Biochemist: A tyrosine stands out at this site on the flagellar protein FliL from Negativicutes, the only aromatic residue in a patch of helix, strand and loop. The binder is a nanobody, numbered sequentially along its chain.

The target, possibly one domain of the protein: MHVMNKNAAQTEHRDPGVFVKLGDPKEGLIVNVGGVNTGRYLKIGVVLELSPDSVGKDGKIAPANETKILDAVLQVLRAKKAEDFDPSKQGALKINIKEEVNKAFGKDCVYEVYITTFVLQ

The starting nanobody: QVQLQESGGGLVQPGGSLRLSCAASGRITRSGAMGWFRQAPGKGREFVASILLHNGRTDYTDSVKGRFTISRDNAKNTMYLQMNNLKPEDTATYYCARSALYDLRLPEELVSHWGQGTQVTVSS

How do they meet?

Structural biologist: All the structures and binding effects are predictions, with no binder ever made or assayed. The nanobody's CDR1 lies by the target loop around Asp24, and CDR2 meets the helix bearing Thr67, Leu70 and Asp71. CDR3 runs along the target strand from Leu29 to Asn32 and reaches that tyrosine, Tyr41.

Biochemist: The first trial is R30Y, in CDR1. What happens?

Structural biologist: The modelled interface is about as good as before. The binder's Arg30 only grazes the target's Pro63 and Glu66, whereas tyrosine rests against both. Elsewhere, the binder's Ala100 gains a backbone hydrogen bond with the target's Ile30, while its Asn55 loses one to Asp71. These may offset each other, and the starting design remains the parent sequence.

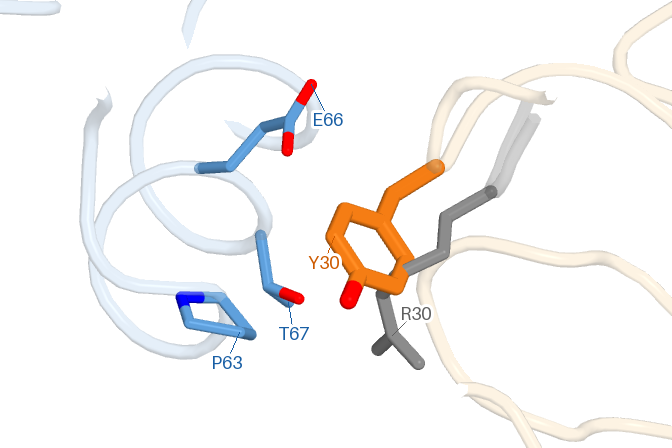
R30Y beside the target's Pro63, Glu66 and Thr67, with the old side chain gray, the new one orange and target residues blue. Dashes in these pictures mark polar contacts in a single prediction; the description keeps to bonds found in a majority of the models.

Biochemist: What about L101G, in CDR3?

Structural biologist: That variant is expected to be a weaker binder. Leu101 lies against the target's Ile30, Val31 and Tyr41, and with glycine there is no reliable placement. Removing the side chain probably uncovers this hydrophobic surface and loosens the loop.

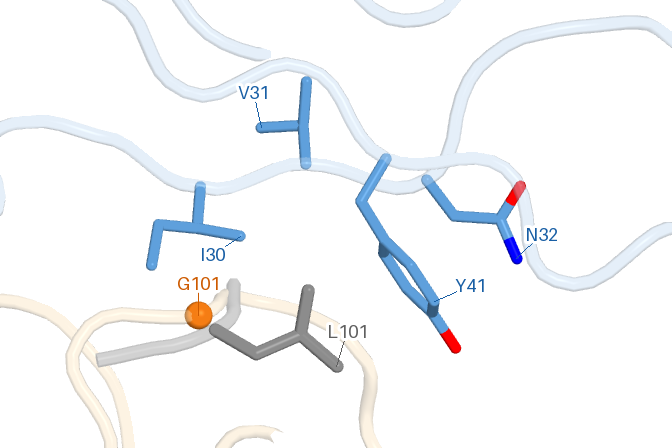
L101G with the target's Ile30, Val31, Asn32 and Tyr41.

Biochemist: And R98W+Y102N+D103Y, all in CDR3?

Structural biologist: The modelled interaction gets much weaker. In the parent sequence, Arg98 forms a salt bridge with the target's Asp24, and Asp103 hydrogen-bonds to Asn32. Tyr102 touches the target's Leu29 and Leu74 while its backbone bonds to Ile30 and Arg78. The variant has no dependable pose, and the blame cannot be assigned to any one mutation.

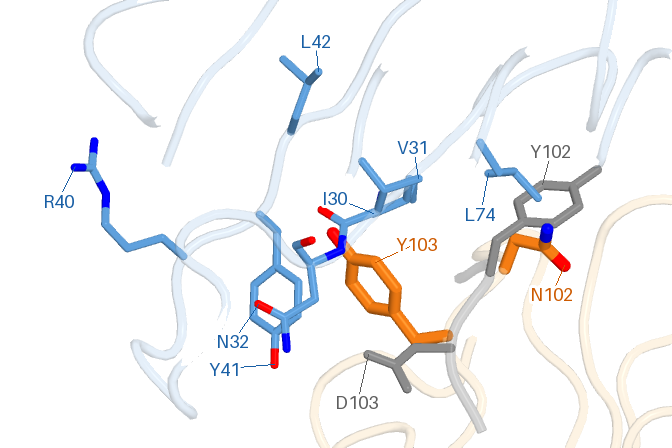
Y102N and D103Y laid onto the parent sequence's pose, near the target's Ile30, Asn32, Tyr41 and Leu74.

Biochemist: How does H54R fare in CDR2?

Structural biologist: The modelled interface deteriorates sharply. His54 sits against the target's Thr67 and Leu70, bonds to Thr67 through its backbone and also hydrogen-bonds to Asp71. Arginine might seem a natural partner for that aspartate, yet the complex becomes uncertain. Perhaps a long, flexible, charged chain fits this partly hydrophobic helix face less well than a ring.

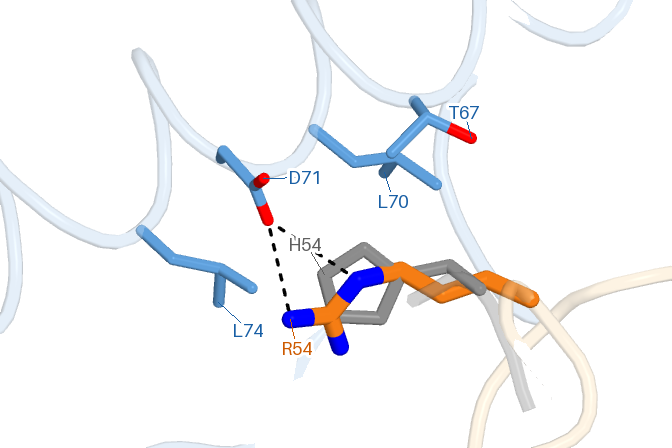
H54R with the target's Thr67, Leu70, Asp71 and Leu74.

Biochemist: What comes of S31D+Y102S+D103Y, spanning CDR1 and CDR3?

Structural biologist: A far weaker binder is expected, with no trustworthy pose. Ser31 lies against the target's Gly23 and Asp24, so aspartate there could be repelled. The variant also gives up the ring of Tyr102 and the Asp103 side chain that bonds to the target's Asn32. Any of these could contribute.

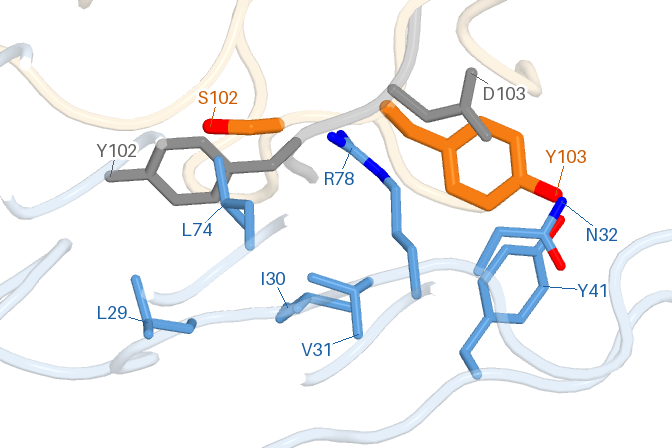
Y102S and D103Y laid onto the parent sequence's pose, near the target's Leu29, Asn32, Leu74 and Arg78.

Biochemist: Further along CDR3, what does P107I do?

Structural biologist: The modelled interaction holds roughly steady, so the mutation is not kept. Isoleucine settles against the target's Tyr41, which proline only brushes. The binder's Arg30 gains a salt bridge to Glu66 and a hydrogen bond to Thr67, and its Ser31 bonds to Asp24. However, Arg98 loses its salt bridge and Ala100 leaves the target's Ile30, so the contacts seem merely redistributed.

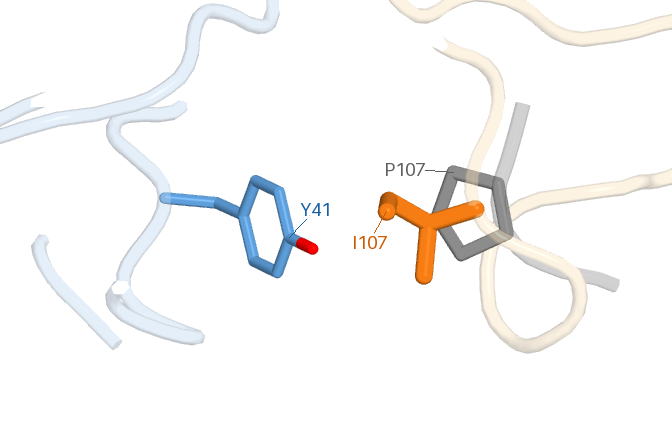
P107I beside the target's Tyr41.

Biochemist: And Y102R by itself?

Structural biologist: The modelled interface deteriorates badly. Tyrosine lies against the target's Leu29 and Leu74, whereas the arginine variant cannot be placed with confidence. A positive charge is probably unwelcome between those leucines and near the target's Arg78, and losing the ring may unsettle the backbone bonds too.

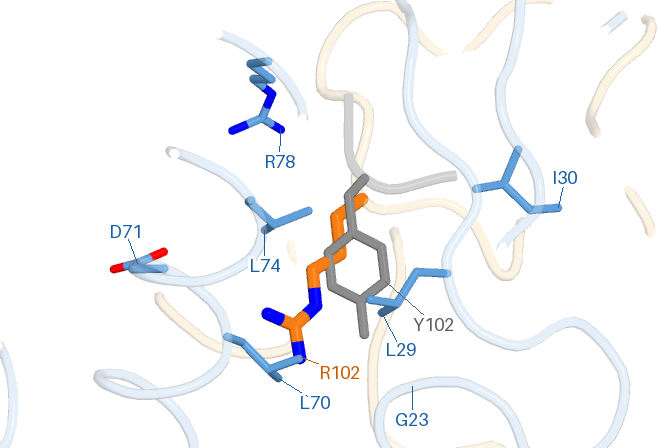
Y102R laid onto the parent sequence's pose, near the target's Leu29, Ile30, Leu74 and Arg78.

Biochemist: S31N+N55D+A100L changes every CDR. What is the result?

Structural biologist: It is expected to bind about as well as the parent sequence, which stays. Asn31 hydrogen-bonds to the backbone of the target's Gly23, and Leu100 lies against Asp24 and Glu27. But Asp55 replaces a hydrogen bond to the target's Asp71 with a clash of like charges, and the binder's Arg57 comes close to Arg78. The binder's Arg30 gains a bond to Thr67, while His54 loses its bond to Asp71 and Arg98 its salt bridge. Gains and penalties may cancel.

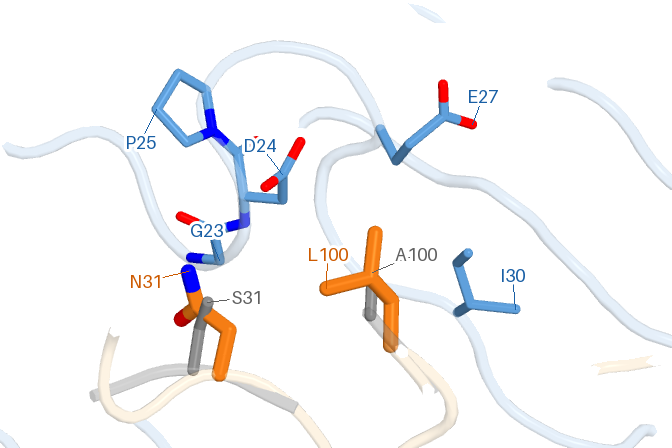
A100L and S31N with the target's Gly23, Asp24, Pro25, Glu27 and Ile30.

Biochemist: Back in CDR3, what about L101M?

Structural biologist: There is no real change in the modelled interaction. Methionine keeps leucine's contacts with the target's Ile30 and Val31 and trades Tyr41 for Asn32, while the binder's Ala100 picks up Asp24. One hydrophobic chain apparently stands in for another.

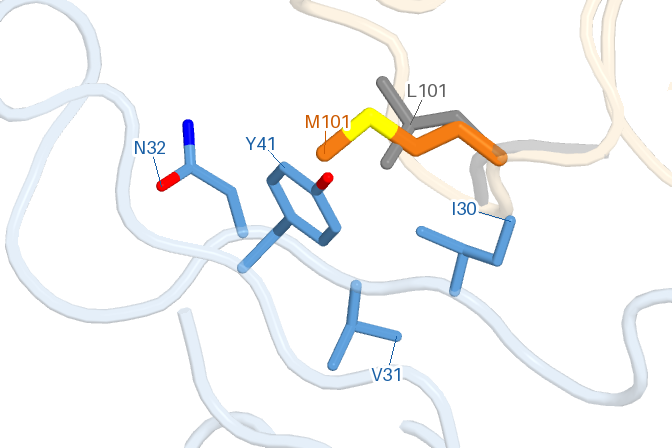
L101M with the target's Ile30, Val31, Asn32 and Tyr41.

Biochemist: And L101Y?

Structural biologist: The modelled interface again stays level, so Leu101 remains. The ring covers the target's Ile30, Val31 and Tyr41 and adds Asn32. Elsewhere the binder gains contact with Pro63 and a backbone bond to Ile30, but loses the Asn55 hydrogen bond and the Arg98 salt bridge. Taken with glycine and methionine, this suggests that position 101 needs bulk but accepts various shapes.

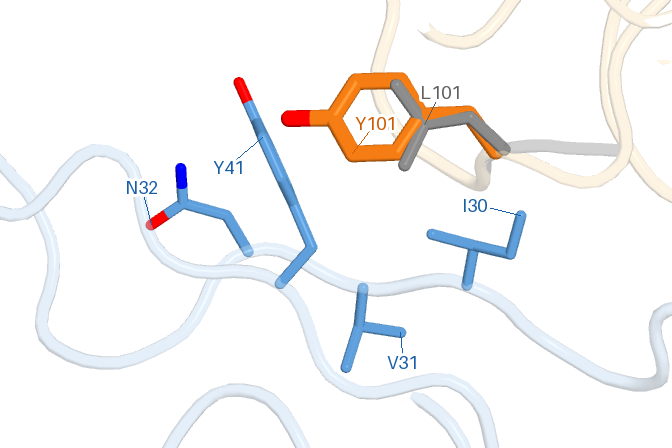
L101Y with the target's Ile30, Val31, Asn32 and Tyr41.

Biochemist: What does A100L do alone?

Structural biologist: It is expected to be a much stronger binder, and becomes the parent sequence. Alanine touches the target's Glu27 and Ile30, while leucine reaches across Asp24 and Glu27, plausibly covering the nonpolar parts of that acidic loop. The binder's Ser31 leaves Gly23 and bonds to the backbone of Asp24. The gain comes even though Arg98 loses its salt bridge and Leu101 its contact with Tyr41. It also implies that S31N and N55D, between them, masked this benefit earlier.

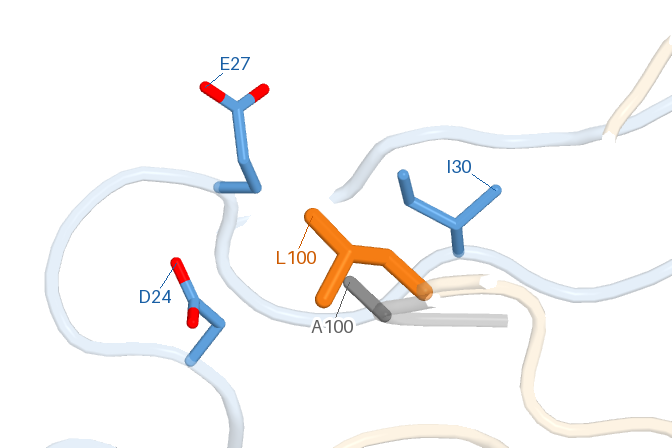
A100L with the target's Asp24, Glu27 and Ile30.

Biochemist: On that background, what follows from D103A?

Structural biologist: The modelled interaction becomes far weaker. In this parent sequence Asp103 makes only marginal contact with the target's Asn32, yet alanine leaves the pose unresolved. So light a contact does not explain the loss, though the aspartate might help shape CDR3.

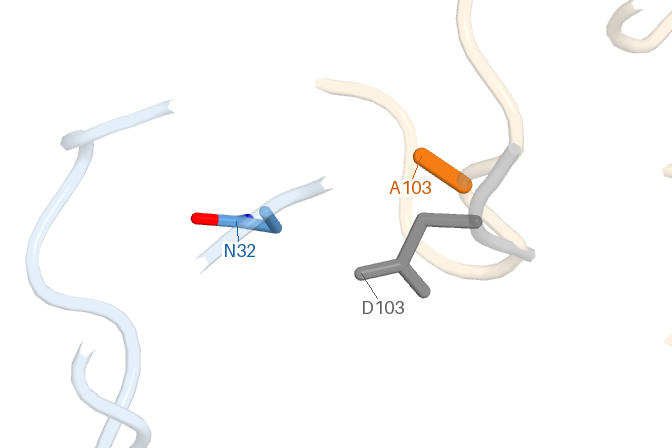
D103A laid onto the parent sequence's pose, beside the target's Asn32.

Biochemist: How about L100R+D103N+R105K, also in CDR3?

Structural biologist: The modelled interface deteriorates greatly, and no credible arrangement emerges. Arginine replaces the leucine lying on the target's Asp24 and Glu27, and asparagine removes the charge next to Asn32. The binder's Arg105 has no consistent target contact to lose. Adding positive charge by the acidic loop does not save this combination, but the individual effects are unknown.

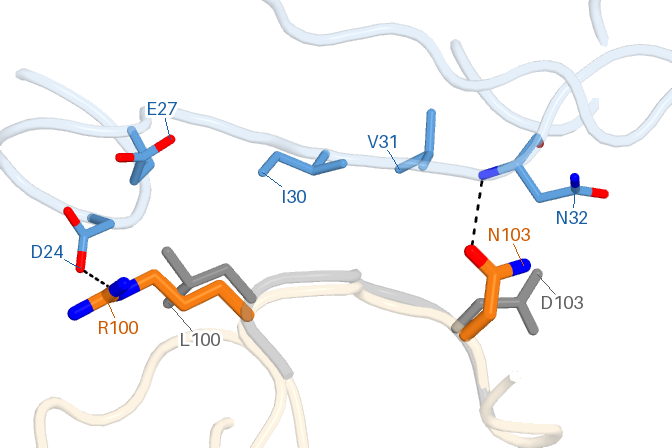
L100R and D103N with the target's Asp24, Glu27, Ile30 and Asn32.

Biochemist: Returning to CDR2, what does H54Y give?

Structural biologist: The modelled interaction gets stronger, and the mutation joins A100L in the parent sequence. Tyrosine preserves histidine's hydrogen bonds to the target's Thr67 and Asp71. Where histidine now rests only against Leu70, the larger ring spreads over Thr67, Leu70, Asp71 and Leu74. Given the arginine result, this helix seems to prefer a flat ring that can also hydrogen-bond.

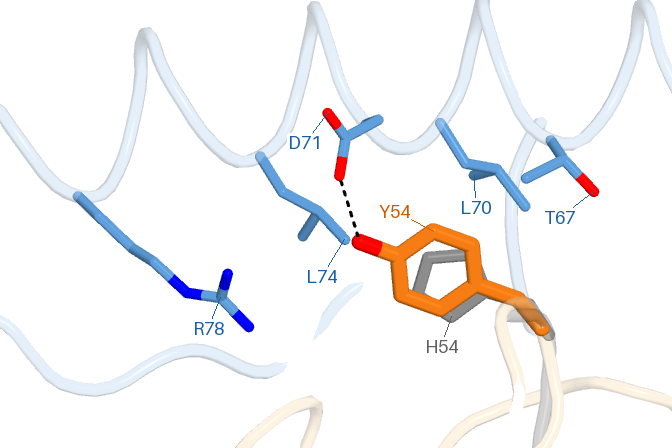
H54Y with the target's Thr67, Leu70, Asp71, Leu74 and Arg78.

Biochemist: And D103Y on its own?

Structural biologist: That is expected to be a far weaker binder. Asp103 hydrogen-bonds to the target's Asn32 in the current parent sequence, and with tyrosine the pose is in doubt. Since both a smaller and a larger replacement do poorly, aspartate's charge or bonding geometry probably matters. This mutation may also have hurt the earlier combinations containing it.

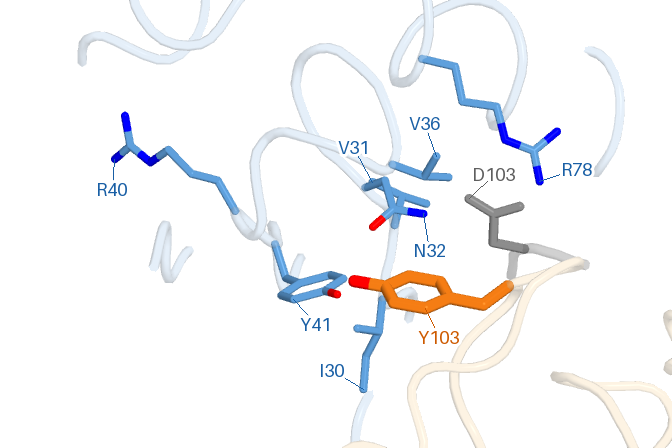
D103Y laid onto the parent sequence's pose, near the target's Val31, Asn32, Arg40 and Tyr41.

Biochemist: What about T29N+S31A+L110M, in CDR1 and CDR3?

Structural biologist: The modelled interface improves, and all three are carried forward. Asn29 hydrogen-bonds to the target's Asp24, which threonine only skims. Ala31 gives up serine's bond to the Asp24 backbone but stays in contact, and Met110 lies against Tyr41 as leucine does. The new hydrogen bond may help, but no mutation here is isolated.

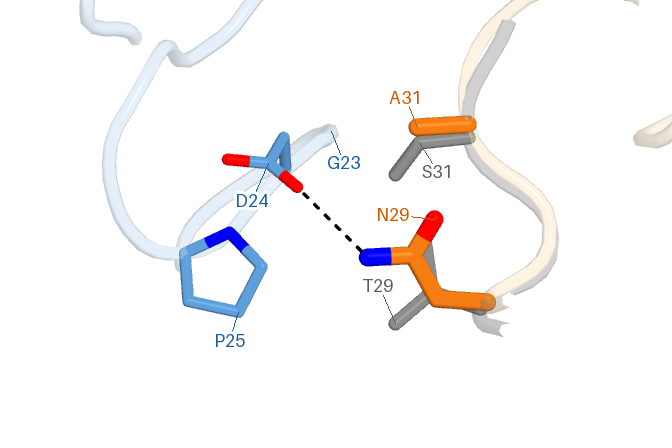
S31A and T29N with the target's Gly23, Asp24 and Pro25.

Biochemist: Which design comes out best overall?

Structural biologist: The one with T29N+S31A+H54Y+A100L+L110M. Its predicted interface is confident, and it is expected to be a much stronger binder than the starting nanobody.

Its sequence: QVQLQESGGGLVQPGGSLRLSCAASGRINRAGAMGWFRQAPGKGREFVASILLYNGRTDYTDSVKGRFTISRDNAKNTMYLQMNNLKPEDTATYYCARSLLYDLRLPEEMVSHWGQGTQVTVSS

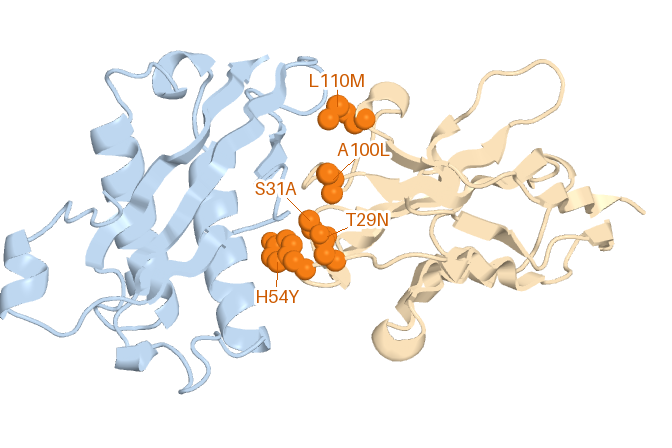
The whole final complex, with the target pale blue, the binder pale orange and side chains that differ from the start as orange spheres.

Biochemist: So what does this target want from a binder?

Structural biologist: The predictions favor a CDR3 that follows the target's strand, with leucine at 100 over Asp24 and Glu27, a sizeable, largely nonpolar side chain at 101 over Ile30 and Val31, tyrosine at 102 against Leu29 and Leu74, and aspartate at 103 beside Asn32. On the helix they favor tyrosine at binder position 54, combining broad contact with hydrogen bonding.

Around that core, Asn29 and Ala31 by the target's Asp24 and Met110 on Tyr41 are favored as a set. The binder's Arg30 ends up bonded to Glu66 and Thr67, although tyrosine does as well there in the starting design.

The predictions argue against arginine at 54 or 102, glycine at 101 and replacing Asp103, and more tentatively against an acidic side chain at 55, next to the target's Asp71. Extra contacts at 30, 101 or 107 bring no predicted benefit by themselves, and the salt bridge from Arg98 appears dispensable.